A lumazine-binding protein from Rhodobacterales poses a problem of mixed chemistry. At the site considered here, aromatic rings and methionines lie close to acidic side chains, so a binder must cover oily surface while leaving the neighbouring charges either paired or in water.

The target sequence is: MRTSDDIAIRETIDRYVEGMRTADVALLRSAFHEHANMFGDFGDELMAAPIETLFDWASAELEPGATGADHRVEIGDIEIAGGVALARVHERGFFGGNAREFLTLVRSDEGWRISSKSWATVG

The starting binder is a nanobody: QVQLQESGGGLVQPGGSLRLSCAASGFTFSRSSMNWVRQAPEKGLEWVSAIFHDGSLTYYKDSVKGRFTVSRDNAKNTLYLQMNSLKPEDAAQYYCAKAYIFYRNRIDYRGQGTQVTVSS

The predicted pose of the binder on its target:
Amino acid sequence: MRTSDDIAIRETIDRYVEGMRTADVALLRSAFHEHANMFGDFGDELMAAPIETLFDWASAELEPGATGADHRVEIGDIEIAGGVALARVHERGFFGGNAREFLTLVRSDEGWRISSKSWATVG
Amino acid sequence: QVQLQESGGGLVQPGGSLRLSCAASGFTFSRSSMNWVRQAPEKGLEWVSAIFHDGSLTYYKDSVKGRFTVSRDNAKNTLYLQMNSLKPEDAAQYYCAKAYIFYRNRIDYRGQGTQVTVSS
């Protein structure tokens, strides 16, 4: 049985996914806490930046549908501890590859928001 | 028509320097992340460096950090790679590539490349 927090967290992640798919920067921004950060593993390099960098990139470069027609997202079990949560996400067919993502979320006055996005490209 | 034209390759000794250039046209260069990738004989494409659309963020493969510097001039639609302290393992065909900086599995366009040869 899913709790109301579990459902709300999944809806927040869905807004991130839909924002990426449609290049809707306002929708994308609505999924994240204002102080969120991101970490990307590119093999030999670890990228670290405030989440605002993702929004700047999406505004400048992202086109609707660019994630790919075969983009599929699997949200695993969500671990909730009061006002914080952890989610495991697998994005297949994501910009021509597959990504494993570990998200943390926090409950704020505006609902559940992603506070950290860490990802790596997987085979 | 998207066009990317690399130049500046050549033969250098180990420890030497080269500066590669890439002239871009047919797309909005100033709204696009740009990348350098390379391919040695009988090897796959290897990502080398990337730069954000406005130049504010740069990324490098670990083996080239401190030796290579990527830059861009959006007024001239030109991407650069300054390569210092060159090693034999850096020898490859170098390509300028349009690809998203955070999602590099898809290369949208690349040029014909310019050859870098490192030998004593």

All structures and binding outcomes described here are computer predictions, not measurements. Residues are numbered sequentially along each chain, not by an antibody scheme.

At the outset, the binder's CDR3 loop sets Y100, F102 and Y103 around target W57, while its R104 pairs with target E45. CDR1 supplies hydrogen bonds, and CDR2 and the framework extend the interface. Each variant is made from the parent, the best design so far, and its swaps are carried forward only if it improves on that parent.

Swap in Y100H and Y103F, both in CDR3, and the nanobody ends up a weaker predicted binder. F103 keeps the tyrosine's contacts, but H100 loses target E61 and A66 while retaining W57 and F95. The smaller, more polar ring at 100 is a plausible cause, although the swaps are not separated.

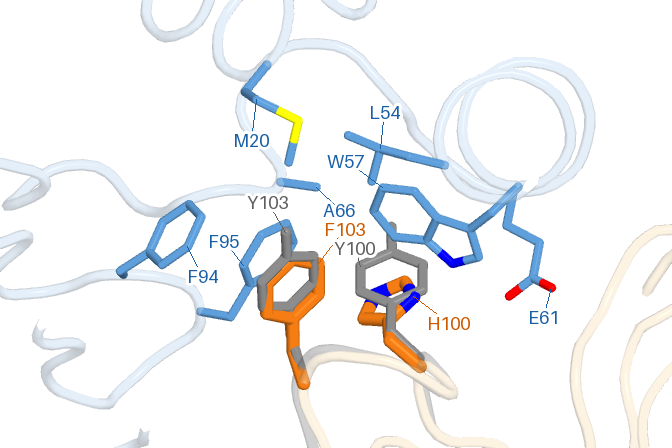
Y100H and Y103F near target W57, E61 and F95, with old side chains in gray, new ones in orange and target residues in blue. The close-ups each come from a single predicted structure, whose polar contacts are dashed; the text goes by what most predictions agree on, which may be fewer bonds.

Introducing F52K into CDR2 sharply decreases predicted affinity. The phenylalanine lies against target D56 and W57, whereas lysine forms a salt bridge with D56 and leaves W57. The ion pair apparently cannot repay the loss of hydrophobic packing.

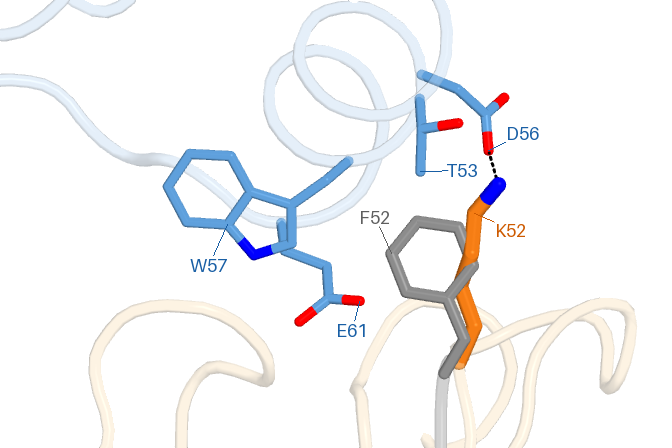
F52K beside target D56 and W57.

The variant with R31K in CDR1 and N105F in CDR3, set against the parent, is predicted to bind far more weakly. In the parent, R31 hydrogen-bonds to the backbone of target A60, and N105 grazes target F95, G96, G97 and T121. The variant cannot be placed reliably, so its contacts cannot show which swap is responsible.

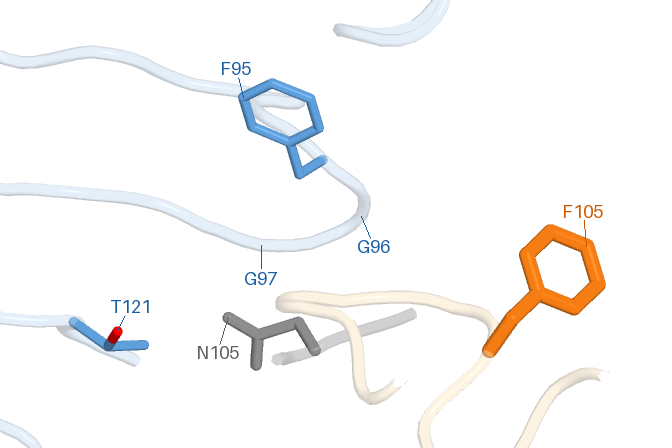
N105F, laid onto the parent's pose, near target F95, G96, G97 and T121.

The F102L variant's modelled grip is looser than before. This CDR3 ring touches target M38, M47, T53, L54 and W57, and leucine reaches all but T53. The larger, flat side chain probably fills this hydrophobic patch better.

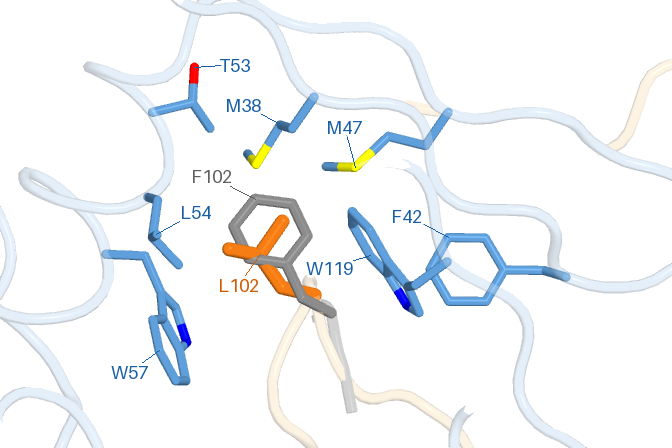
F102L among target M38, M47, T53, L54 and W57.

What N105S does to predicted binding is leave it about as it is. Serine, like asparagine, only brushes target F95, G96, G97 and T121, which suggests that neither small polar side chain contributes much here.

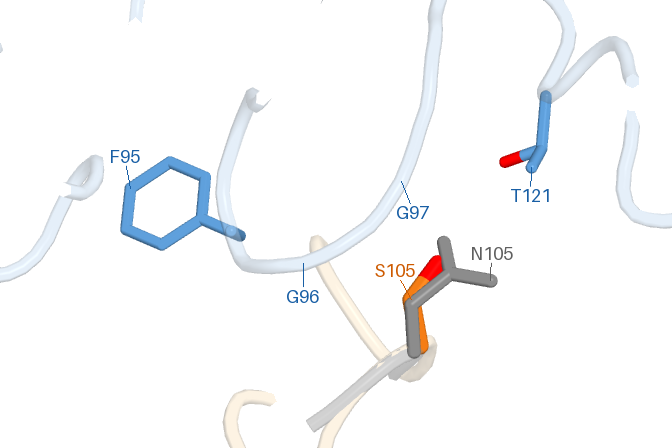
N105S beside target F95, G96, G97 and T121.

Swap in Y103L and the nanobody is expected to bind more weakly. Tyrosine spans target M20, W57, F94 and F95, while leucine retains only F95. Binder R106 also trades its hydrogen bond to the backbone of target A66 for packing against F95, so the cost may lie partly in the surrounding loop.

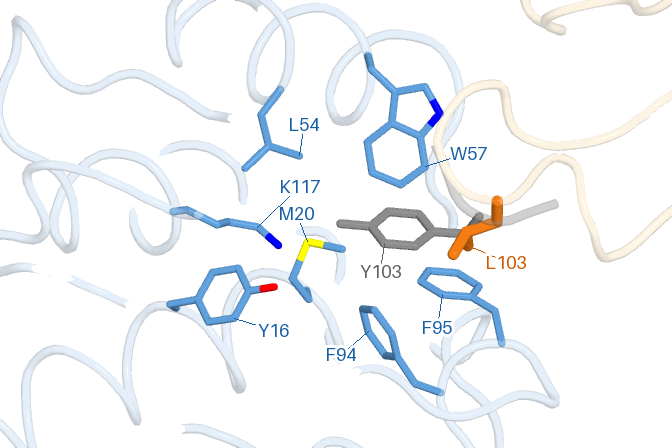
Y103L with target M20, W57, F94 and F95.

Introducing R104Q and R106S into CDR3 decreases computed affinity. Q104 still rests on target F42 but cannot form the salt bridge to E45, and S106 touches target F95 instead of bonding to the A66 backbone. Binder Y60 and K65 take up target E45, while binder F52 and F102 lose some packing. Removing positive charge near an acidic surface is a likely cost.

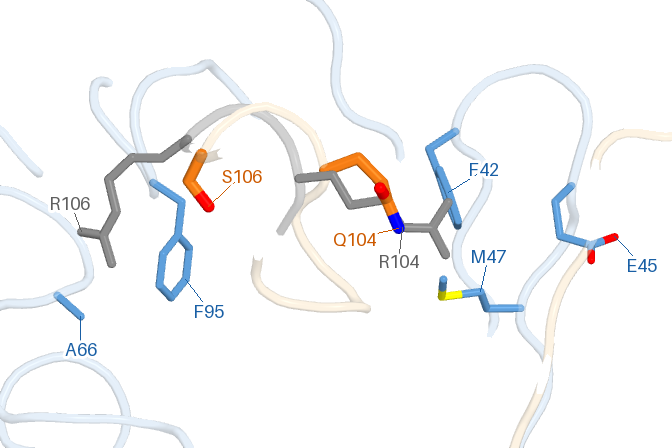
R104Q and R106S with target F42, E45, A66 and F95.

The Y59V variant, compared with the parent, is a roughly equivalent binder in the prediction. At this CDR2 position, valine keeps target M47 but gives up E45. A new backbone-to-backbone hydrogen bond between binder D62 and target D44 may offset the loss.

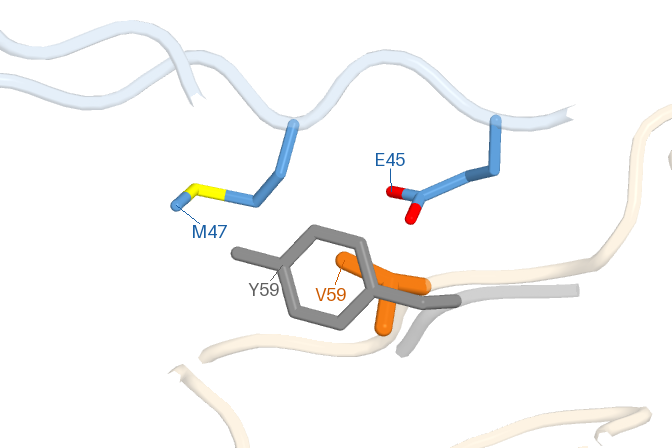
Y59V beside target E45 and M47.

With F52L and Y100F together, the predicted grip is tighter than before. L52 keeps target W57 and releases D56, while F100 keeps target W57, E61 and F95 and releases A66. Hydrogen bonds appear between the binder's H53 backbone and target E61, and between binder Y59 and the target's A48 backbone. Trimming these side chains while preserving hydrophobic contact may let the loops settle better, though neither swap can be credited alone. This variant becomes the parent.

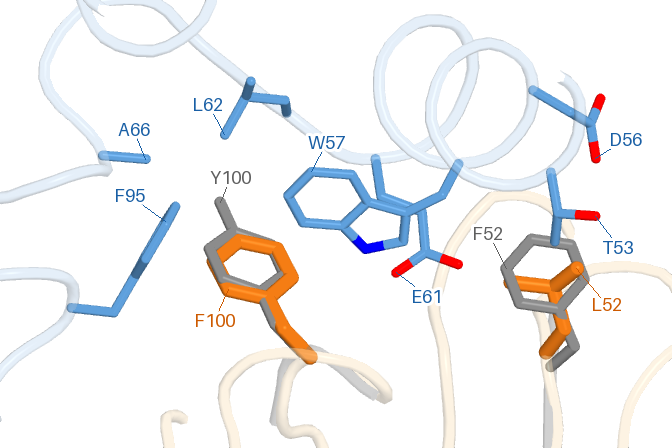
F52L and Y100F around target D56, W57, E61 and F95.

What R104N does to modelled binding is weaken it greatly. Short, neutral asparagine loses the salt bridge to target E45 and scarcely reaches F42, and a new contact between binder F102 and target W119 does not compensate. Arginine's charge and reach both seem to matter.

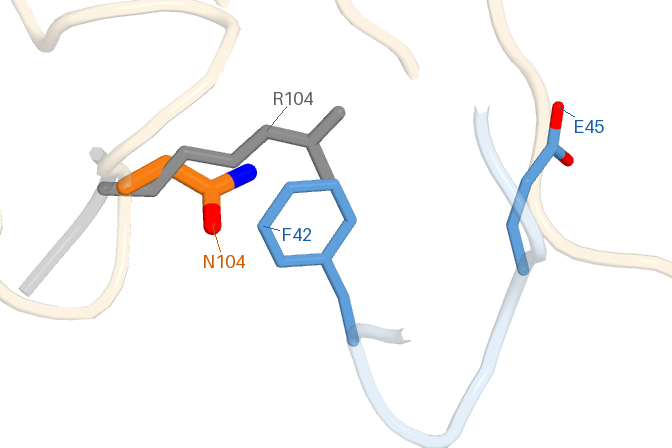
R104N beside target F42 and E45.

Swap in H53G in CDR2 and F100I, and the result is a weaker predicted binder. Glycine keeps the backbone hydrogen bond to target E61 but has no side chain to lay against A60 and E61. Isoleucine also loses E61. The pose shifts, with binder R31 gaining a salt bridge to target E63 and binder Y59 losing target E45 and A48, so the cause is hard to localize.

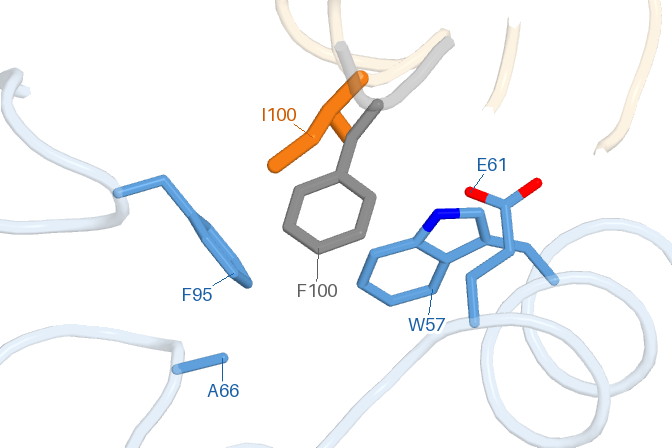
F100I with target W57, E61, A66 and F95.

Introducing A99G and F100H into CDR3 greatly lowers predicted affinity. Neither residue at 99 makes steady contact with the target, and H100 again keeps target W57 and F95 while losing E61. Histidine may fit poorly and glycine may loosen the loop, but their effects cannot be told apart.

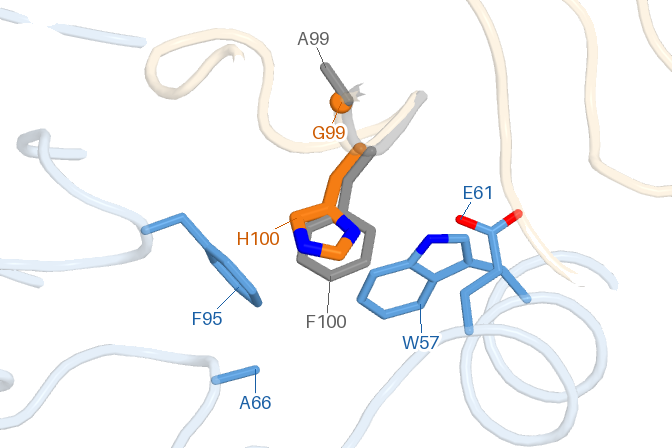
A99G and F100H, shown with target W57, E61 and F95.

The Y59R variant, set against the parent, is a stronger predicted binder. Arginine gives up tyrosine's hydrogen bond to target A48 but keeps the packing on E45 and M47, reaches F42 and forms a salt bridge with E45. Binder K61, D62 and R104 also gain contacts with target D44. A long chain with a positive tip appears well suited to this meeting of oily and acidic surfaces. Y59R joins F52L and Y100F in the parent.

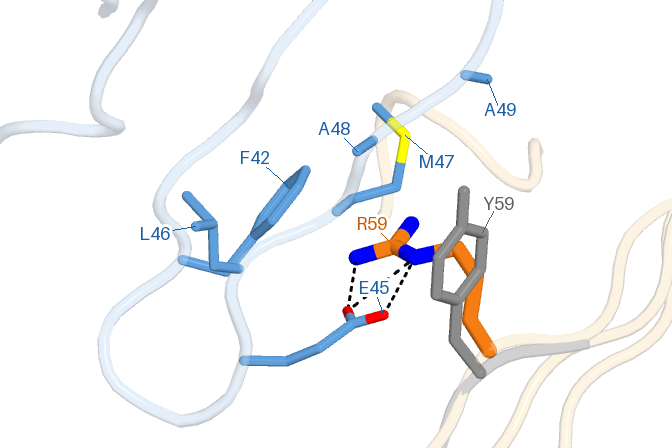
Y59R among target F42, E45 and M47.

The Y103V variant's computed grip is about as tight as before, so the parent keeps its tyrosine. Valine loses target M20, W57 and F94, retaining only F95, just as leucine does. A new hydrogen bond from binder N105 to the target's F95 backbone may compensate, or this parent may be more tolerant. The contacts at 103 alone do not explain the difference.

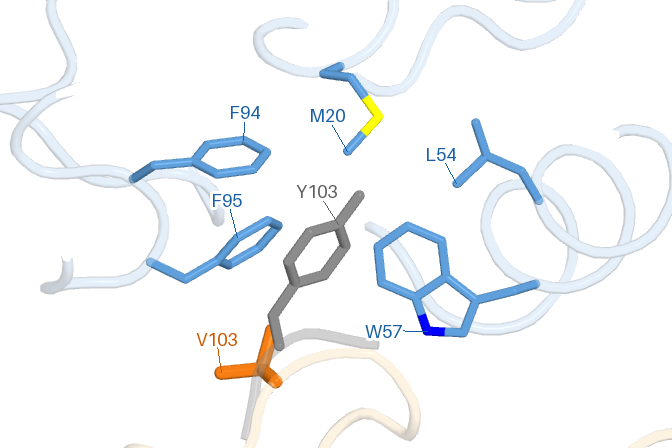
Y103V with target M20, W57, F94 and F95.

What S33M in CDR1 and Y103F do to predicted binding is weaken it severely. The parent's S33 hydrogen-bonds to target E61 through both backbone and side chain, and methionine is bulkier and lacks the hydroxyl. That is a possible cause, but no dependable pose emerges, and Y103F may share the blame.

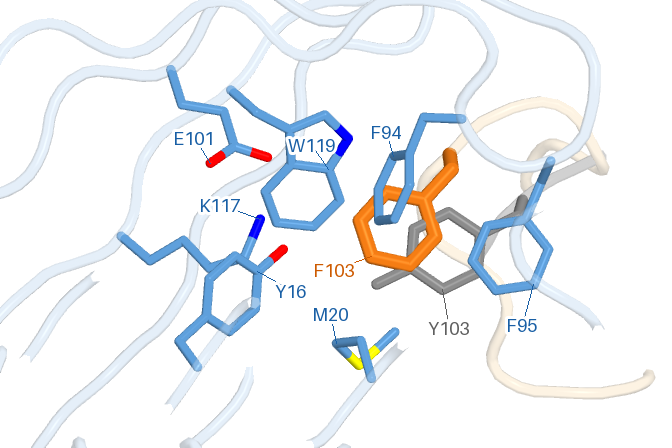
Y103F near target M20, F94 and F95.

Swap in S33D and N105Q, and the nanobody ends up a far weaker predicted binder. D33 keeps the backbone bond to target E61 and gains a hydrogen bond to W57, but puts a negative charge beside E61. Q105 leaves target G97 and only skims F95, and the binder framework loses contacts with target D44 and E45 even as others form nearby. Charge repulsion is a reasonable explanation, though it is not isolated.

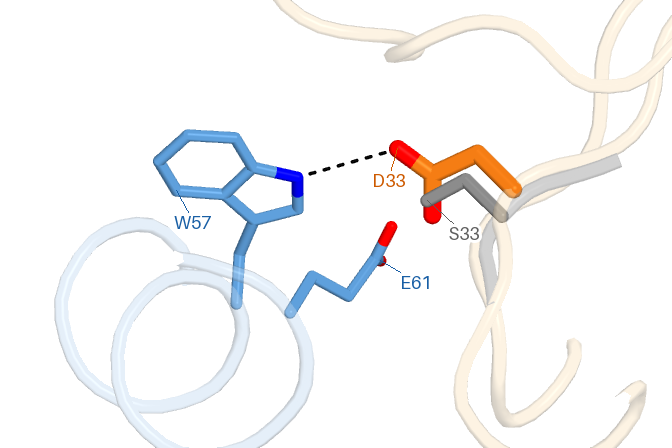
S33D beside target W57 and E61.

The best design overall carries F52L, Y59R and Y100F, and is predicted to bind far better than the starting nanobody.

Its sequence is: QVQLQESGGGLVQPGGSLRLSCAASGFTFSRSSMNWVRQAPEKGLEWVSAILHDGSLTRYKDSVKGRFTVSRDNAKNTLYLQMNSLKPEDAAQYYCAKAFIFYRNRIDYRGQGTQVTVSS

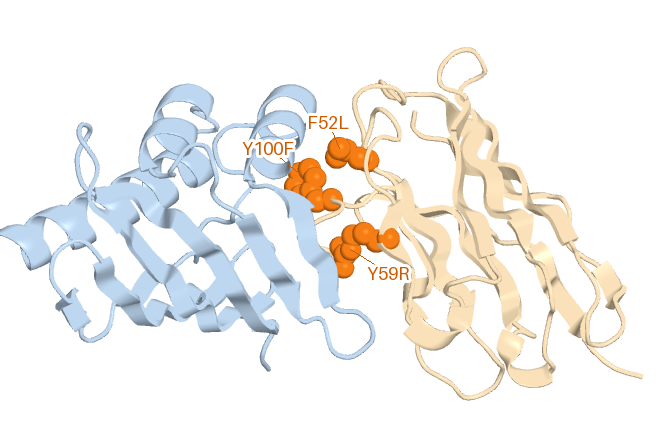
The whole final complex, with the target in pale blue, the binder in pale orange and the side chains changed by F52L, Y59R and Y100F as orange spheres.

For this target, the predictions favor a hydrophobic core around its W57, flanked by positive charge toward its D44 and E45. On the binder, that means phenylalanine at 102, leucine at 52 together with phenylalanine at 100, and arginines at 59 and 104, which both pack and pair with acid. They also favor keeping serine at 33, facing target E61. Tyrosine at 103 makes broad contact, although valine is tolerated in the improved parent, and 105 accepts serine in the starting design.

The predictions disfavor lysine at 52, leucine at 102 or 103, and a shorter, neutral residue at 104. With less certainty, because the evidence comes from paired swaps, they also argue against histidine or isoleucine at 100 and against bulk or negative charge at 33.